# Tuning a nanobody against a cyclic nucleotide-binding protein

The target is a cyclic nucleotide-binding domain-containing protein from Flavobacteriaceae.

Target sequence: MRCEGILYKELGEIGLKQEDFKTIIKGYKKIKIKKGDYLIKSGSIVKGYYILISGFLRSFVLDFDGNEVTTNFMVKNDLILEENSFFMQMPTKENIIAVEDCVLWMKDLDTFNNHFRLYEAYREWGRSHLVRNLFALKERTFSMITDKASERYLALLSSRPEIFQKASLKHIASFLGITDSSLSRIRKEI

Starting nanobody: QVQLVESGGALVQPGGSLRLSCAASGFILRVYDVRWYRQAPGKEREWVAYISRFSRYTSYEDSVKGRFTISRDDARNTVYLQMNSLKPEDTAVYYCAKRNITYGSLSSESWGQGTQVTVSS

The predicted pose of the binder on its target:
């Protein structure tokens, strides 16, 4: 399903009028980045949020020893929002890098604030997404405590199978909180 | 083609029993929390029963406790709702839904099409 269709369904269910939908959609601008480019670099203050139209992105931080630890993968139709920097206008700790060439829609902060002020359905859509993201983050936190590594692997494979086609085992292992060797062993057992 | 299909709804008499099925295709259902909801005519959709991913625990809305049992068959990729001691107040379209737990996804919770349960004499 195209991004427009998903947004039309979500905003339409909240009661957004067709004319207002067109205005909200026109507030996005298309951007392209190449494999290896940073969408967001640690220490920067983000200027907007994004929707991934095509491609594949990875977010990561550096640990104490300077090693990359993957914090998220982004696939087609994901909303990409670094909340700390976007809402608080503080430097982000995260890097977001293109694993392959990407096309994104970007809505800058000023346009977001304007649409947020003008459209009740857009406010409710935003609130709903933030709540869902909060639940997803809490579930990730709990899964690191309550689930076996094999269960976290299986959940990731079921929900985002394209990650295993596009990301390295090293990056997947760091996202799951395990070593490369543990991941290799889990993959053989399943 | 990711989908949930509810089945098993029927017309039954008060005190009767039904078992509803929520069959998944295109994904692994056991890794998701699954909920049953119901919607009576003119009313809002209400939660009925819940089973956690990997079947670690279940919970129920108060009016169905002791009468309804949610369960999971991982081999058939299906969640069930066993409904006993049915009352006219249980008349509704029953929906199953899985929760998307993926950070950043634009898509909300996936729903089935629903199955009609009618309890009347």
């Amino acid at each position: 399903m195209r991004c427009e269709g998903i947004l039309y369904k979500e905003l339409g269910e909240i009661g957004l009028k067709q004319e207002d939908f067109k205005t909200i959609i026109k507030g996005y601008k298309k951007i392209k980045i190449k494999k290896g480019d940073y969408l967001i670099k640690s220490g920067s203050i983000v200027k907007g949020y994004y929707i991934l139209i095509s491609g594949f992105l990875r977010s990561f931080v550096l640990d104490f020893d300077g090693n990359e630890v993957t914090t998220n993968f982004m696939v087609k139709n994901d909303l990409i929002l670094e909340e700390n920097s976007f809402f608080m206008q503080m430097p982000t700790k995260e890097n977001i890098i293109a694993v392959e060439d990407c096309v994104l829609w970007m809505k800058d902060l000023d346009t977001f604030n304007n649409h947020f002020r003008l459209y009740e359905a857009y406010r409710e859509w935003g609130r709903s997404h933030l709540v869902r993201n909060l639940f997803a983050l809490k579930e990730r936190t709990f899964s690191m405590i309550t689930d076996k590594a094999s269960e976290r692997y299986l959940a990731l494979l079921s929900s985002r199978p394209e990650i295993f086609q596009k990301a390295s085992l090293k990056h997947i292992a760091s996202f799951l909180g395990i070593t490369d060797s543990s991941l290799s062993r889990i993959r053989k057992e399943i | 083609q990711v989908q949930l299909v509810e089945s098993g709804g029927a017309l039954v008499q008060p005190g009767g029993s039904l078992r509803l099925s929520c069959a998944a295709s295109g994904f692994i259902l056991r890794v998701y929390d699954v909920r049953w909801y119901r919607q009576a005519p003119g009313k809002e959709r209400e939660w009925v029963a819940y089973i956690s991913r990997f079947s670690r625990y279940t919970s129920y809305e108060d009016s169905v406790k002791g009468r309804f049992t949610i369960s999971r068959d991982d081999a058939r990729n299906t969640v069930y709702l066993q409904m006993n001691s049915l009352k006219p107040e249980d008349t509704a379209v029953y929906y199953c839904a899985k929760r998307n737990i993926t950070y950043g996804s634009l898509s909300s919770e996936s729903w089935g099409q629903g199955t009609q349960v009618t309890v009347s004499s």

In the starting model, the binder's CDR1 loop lies against target L154, A155 and S158, while CDR2 faces the target's acidic E139, D147 and E151. CDR3 reaches between a target strand carrying N77 and L79 and a target helix carrying R132, N133 and A136. Numbering is sequential along each chain and follows no antibody scheme.

All structures here are computed, and each swap's effect is inferred from a prediction of the interface rather than measured. Each candidate is made from, and compared with, the best design so far, called the incumbent.

## R53L

Binder R53, in CDR2, forms salt bridges with target E139 and D147. With leucine in its place, the candidate comes out far ahead in the prediction and becomes the incumbent.

The nanobody shifts its pose. L53 rests against target S128 and V131, and its backbone hydrogen-bonds to target R127. Binder V31 moves from target L154 to target F135. Removing the charge probably frees CDR2 from the acidic patch, letting a nonpolar side chain find a better seat on the helix.

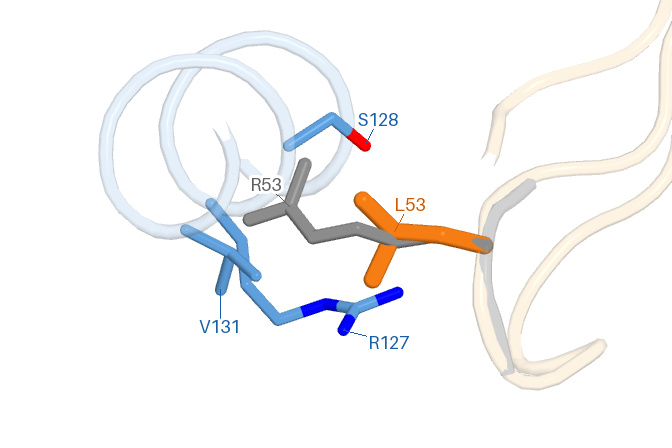
R53L with the old binder laid onto the new pose, showing the old side chain in gray, the new in orange, and target R127, S128 and V131 in blue. Dashes in these pictures mark polar contacts in a single prediction; a bond that most other predictions lack is treated as absent in the text.

## R99K

Binder R99, in CDR3, now pairs with target E10 but also lies against the positively charged target R132. Lysine here ranks higher, and the swap is kept.

K99 retains the salt bridge and still touches target R132, but its charge sits near target K9 instead. Less repulsion from that arginine may explain the gain, although one like-charged neighbor has been traded for another.

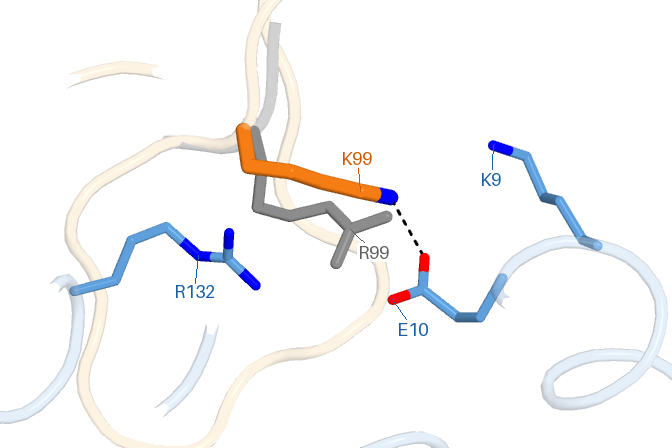
R99K beside target K9, E10 and R132.

## G104A

Binder G104, in CDR3, uses its backbone to hydrogen-bond with target N133 and the backbone of target L79. Swapping it for alanine makes the candidate far less likely to bind, by the model.

Both bonds survive and the added methyl group meets target D78, but binder Y103 loses touch with target L137. The loop seems unable to take even a small side chain here without disturbance.

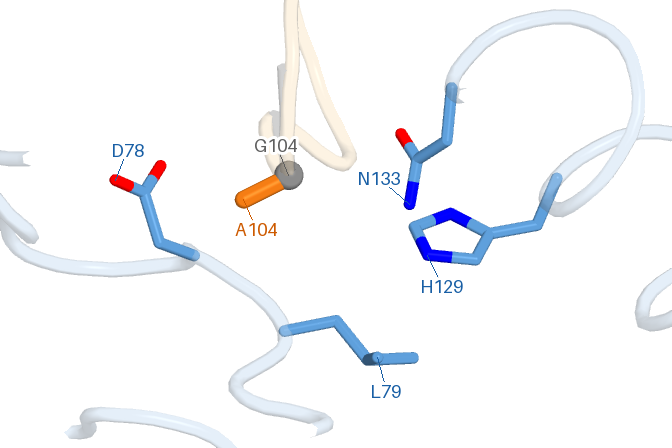
G104A with target D78, L79, H129 and N133.

## L53K and T102S

Binder L53, which contacts target R127, S128 and V131, becomes lysine. In CDR3, binder T102, which leans on target R160, becomes serine. The pair ranks far lower and is dropped.

The pose shifts toward the starting arrangement, with K53 bridging to target E139 and D147, while S102 only grazes the target. A positive charge at position 53 appears to draw the binder into a less favorable pose, though this candidate alone cannot separate the swaps.

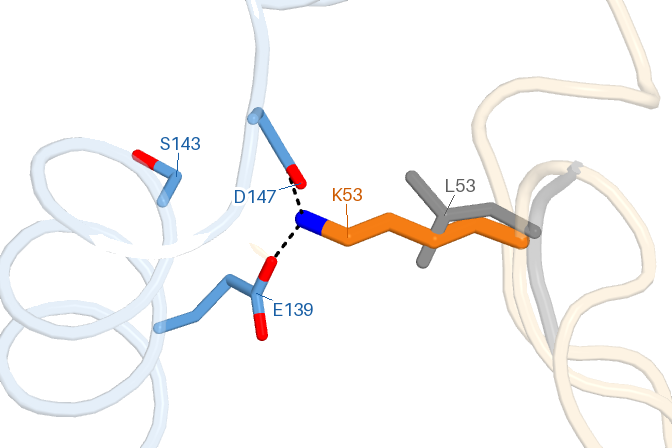
L53K with target E139, S143 and D147, the old binder laid onto the new pose.

## L106Y

Binder L106, in CDR3, nestles among target I6, E10, I51, N77, L79 and W125, and shares a backbone hydrogen bond with that asparagine. With tyrosine here, the candidate is expected to be a weaker binder, so leucine stays.

Y106 lies instead against target D78 and H129 and hydrogen-bonds to target N133. The larger, more polar ring probably cannot fit the mostly hydrophobic pocket that leucine fills.

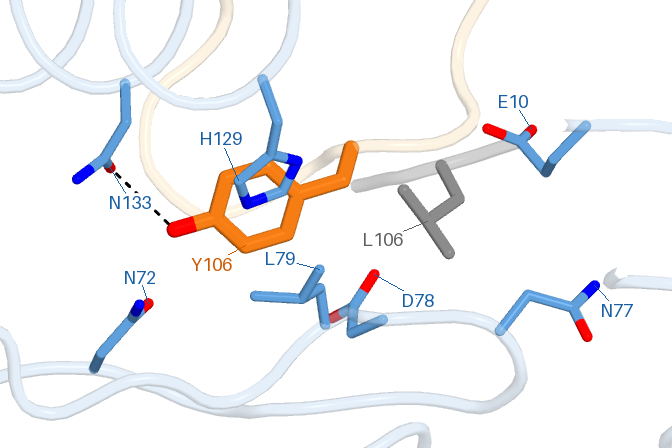
L106Y with target residues including N77, D78, L79, H129 and N133.

## Y103T

Binder Y103, in CDR3, sets its ring against target N72, N133, A136 and L137 and hydrogen-bonds to target E83. The threonine candidate falls far behind in the prediction.

T103 makes only glancing contact with target N72, N133 and A136. Threonine keeps a hydroxyl group, but is presumably too short to fill the space or reach the glutamate.

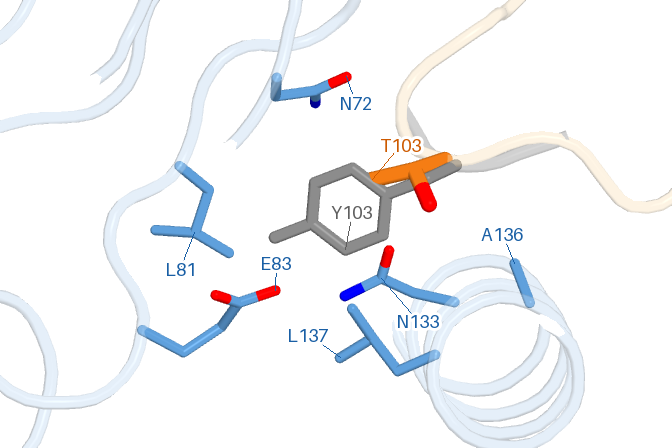
Y103T among target N72, L81, E83, N133, A136 and L137.

## Y103F and G104N

This candidate removes the hydroxyl from binder Y103, the partner of target E83, and puts asparagine at binder G104, which bonds to target L79 and N133. It ranks far below the incumbent.

The model cannot place this binder reliably, so no new contacts can be read. A lost hydrogen bond, crowding at position 104, or both could be responsible.

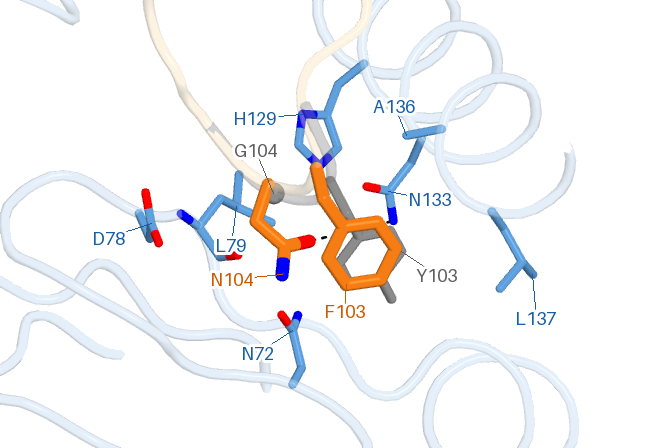
Y103F and G104N with target residues including N72, L79, N133 and L137.

## Y103H and L106H

Histidine replaces both binder Y103, which spans target E83 and the helix around N133, and binder L106, which fills the pocket by target I51 and W125. By the model, binding becomes much less likely.

H103 keeps contact only with target A136, and H106 just brushes target N77. The polar rings seem poor substitutes at these sites, although their separate costs are unknown.

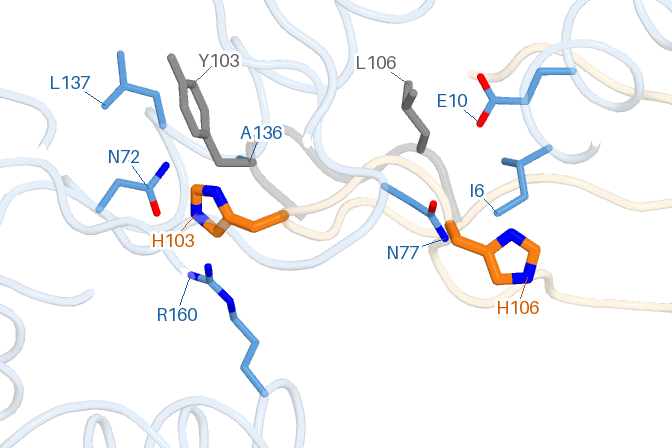
Y103H and L106H with target residues including I6, N72, N77 and A136.

## V31I and S52A

Binder V31, in CDR1, touches target F135 and becomes isoleucine. Binder S52, in CDR2, sits at the fringe of target E124 and R127 and becomes alanine. The candidate comes out ahead in the prediction, and both swaps join the incumbent.

Each new residue keeps the same neighbors, while binder S55 gains a hydrogen bond to target R127. Isoleucine may cover the phenylalanine better, or alanine may help CDR2 settle, but neither can be credited alone.

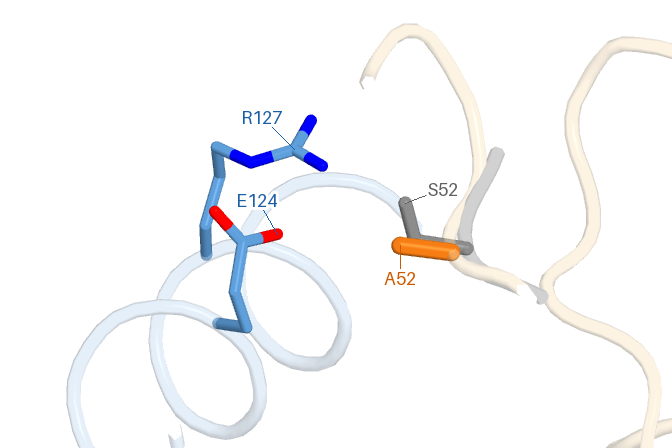
S52A beside target E124 and R127.

## A52S and T102Y

Binder A52, marginally in contact with target E124 and R127, returns to serine, while binder T102, next to target R160, becomes tyrosine. This combination ranks lower and is set aside.

S52 remains peripheral, Y102 lies against target S159, and binder S55 loses its bond to target R127. That bond may depend on alanine at position 52, but the bulky tyrosine could equally account for the decline.

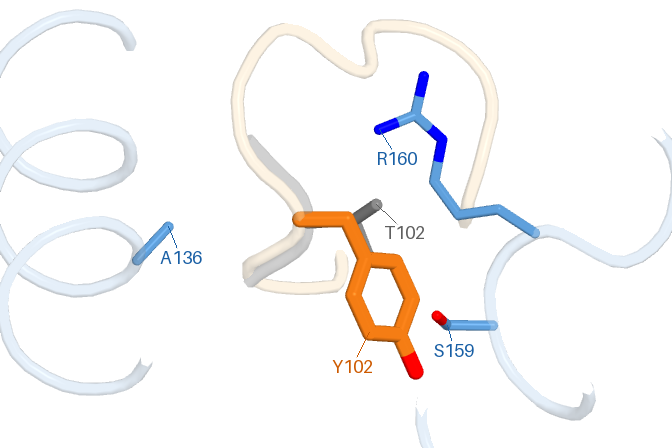
T102Y near target A136, S159 and R160.

## S55N and S59A

In CDR2, binder S55 hydrogen-bonds to target E124 and R127, and binder S59 to the backbone of target I14. Swapping them for asparagine and alanine, respectively, leaves the ranking about level, and the incumbent stays.

N55 finds no lasting partner, while A59 rests against target I14. The serines' bonds may be worth little, as is common where water competes, or the new nonpolar contact may offset their loss.

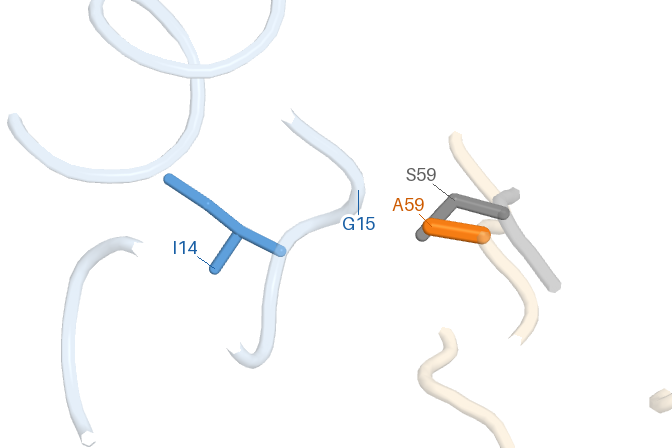
S59A beside target I14 and G15.

## Y57N and S107Y

Binder Y57, in CDR2, covers target E120, A121 and E124 and hydrogen-bonds to the backbone of target I14. Binder S107, in CDR3, skims target I6, K76 and N77. With asparagine at 57 and tyrosine at 107, the candidate is expected to bind much more weakly.

N57 scarcely reaches the target. Y107 gains contacts with target I6, K9 and E10, but binder D33 loses its salt bridge to target R132. Either removing one ring or accommodating the other may unsettle the interface.

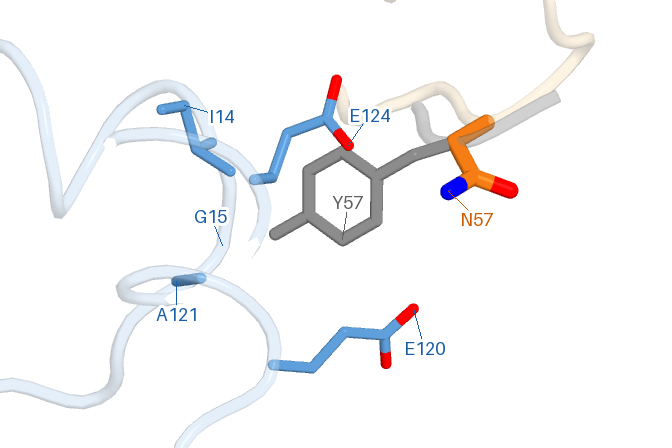
Y57N with target I14, G15, E120, A121 and E124.

## T102S

Binder T102, against target R160, now becomes serine with no accompanying swap. The prediction is essentially unchanged, and threonine is retained.

S102 has only faint contact with target N133 and A136, so threonine's contact with the arginine appears dispensable. This also points to L53K as the cause of the earlier pair's large drop, although the incumbent has since changed.

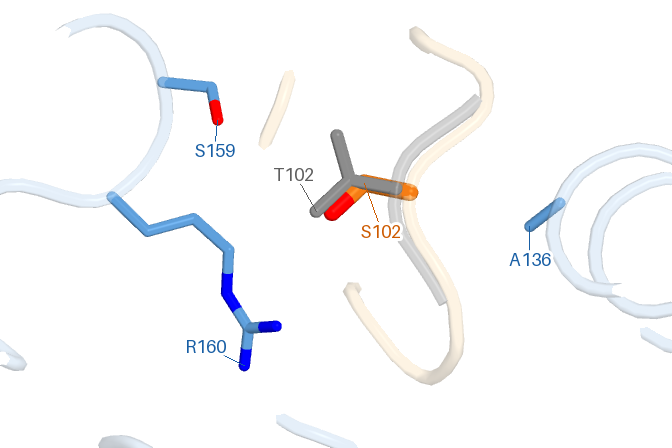
T102S near target A136, S159 and R160.

## I28A

Binder I28, in CDR1, touched target S158 in the starting pose but has no consistent partner in the incumbent. Alanine here ranks about the same and is not adopted.

A28 is likewise free of stable contacts, which probably explains why trimming the side chain matters so little.

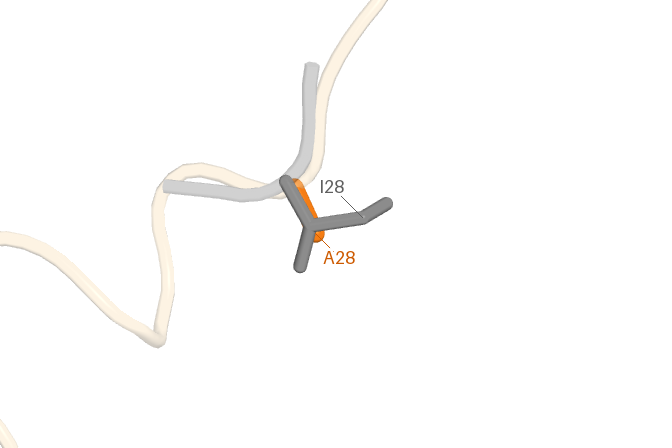
I28A, with no target residue close enough to be drawn.

## K99D and N100K

In CDR3, binder K99 pairs with target E10 near target K9 and R132, while binder N100 lightly touches that arginine. They become aspartate and lysine, respectively. The candidate comes out far behind in the prediction.

D99 forms salt bridges with target K9 and R132 but sits near the like charge of target E10, and K100 hardly engages the target. Binder I101 also loses contact with target F135. Repulsion from the glutamate, or disruption by the new lysine, may outweigh the added bridges.

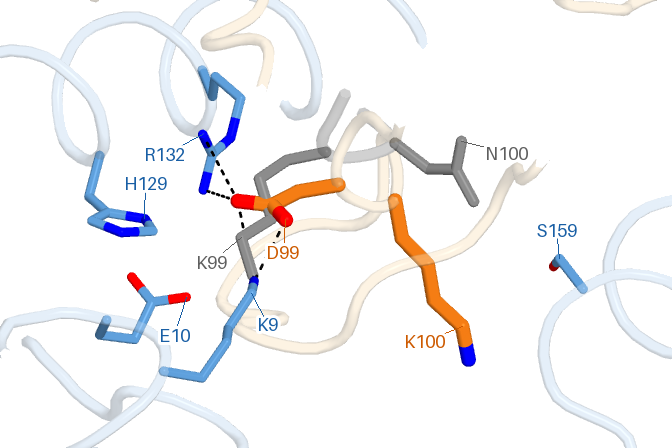
K99D and N100K with target K9, E10, H129, R132 and S159.

## G104F

Binder G104, held through its backbone to target L79 and N133, is swapped for phenylalanine. The result ranks far lower, and glycine stays.

F104 keeps those bonds and presses against target L79, L81, E83 and N133, but binder Y103 loses its hydrogen bond to target E83. As with alanine, a side chain here seems to gain contacts at its neighbor's expense.

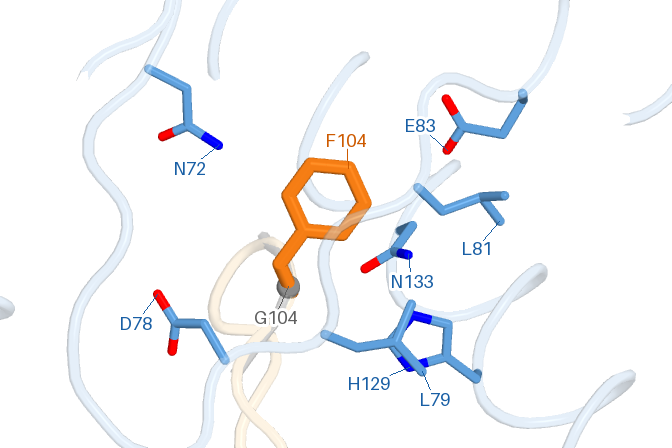
G104F with target residues including L79, L81, E83 and N133.

## The design with V31I, S52A, R53L and R99K

The best design overall carries these four swaps. It ranks far higher than the start, and its interface is predicted with confidence.

Final sequence: QVQLVESGGALVQPGGSLRLSCAASGFILRIYDVRWYRQAPGKEREWVAYIALFSRYTSYEDSVKGRFTISRDDARNTVYLQMNSLKPEDTAVYYCAKKNITYGSLSSESWGQGTQVTVSS

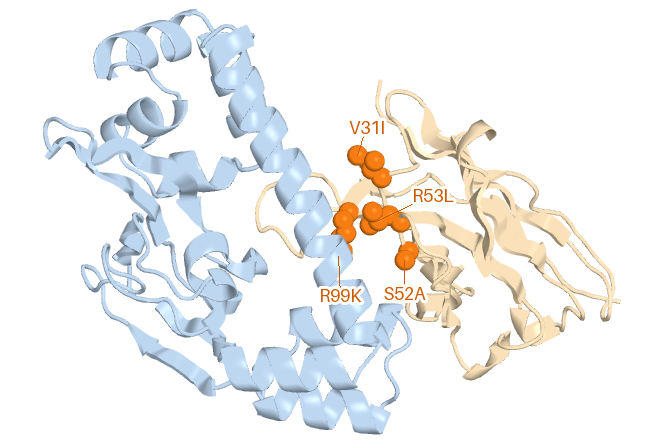
The whole final complex, with the target in pale blue, the binder in pale orange and the side chains that differ from the start as orange spheres.

## What this target wants from a binder

The predictions favor a closely fitted CDR3. Tyrosine at binder position 103 lies along the target helix and reaches target E83, glycine at 104 bonds to the target strand, and leucine at 106 fills a mostly hydrophobic pocket. At 99, lysine is preferred to arginine as the partner of target E10.

Elsewhere, the model favors nonpolar leucine at binder position 53, against target V131, and isoleucine at 31 together with alanine at 52. Binder Y57 is probably worth keeping, though it is never swapped alone. Binder D33 pairs with target R132, and framework Y37 and W47 meet target E13, but these positions are untested. Binder positions 28 and 102 tolerate smaller side chains, and 55 and 59 accept the paired swap tried.

The predictions argue against a positive charge at binder position 53, a short side chain at 103, any of the tested side chains at 104, and a polar ring at 106. New contacts alone are a poor guide, since several candidates gain them while disturbing existing ones and rank lower.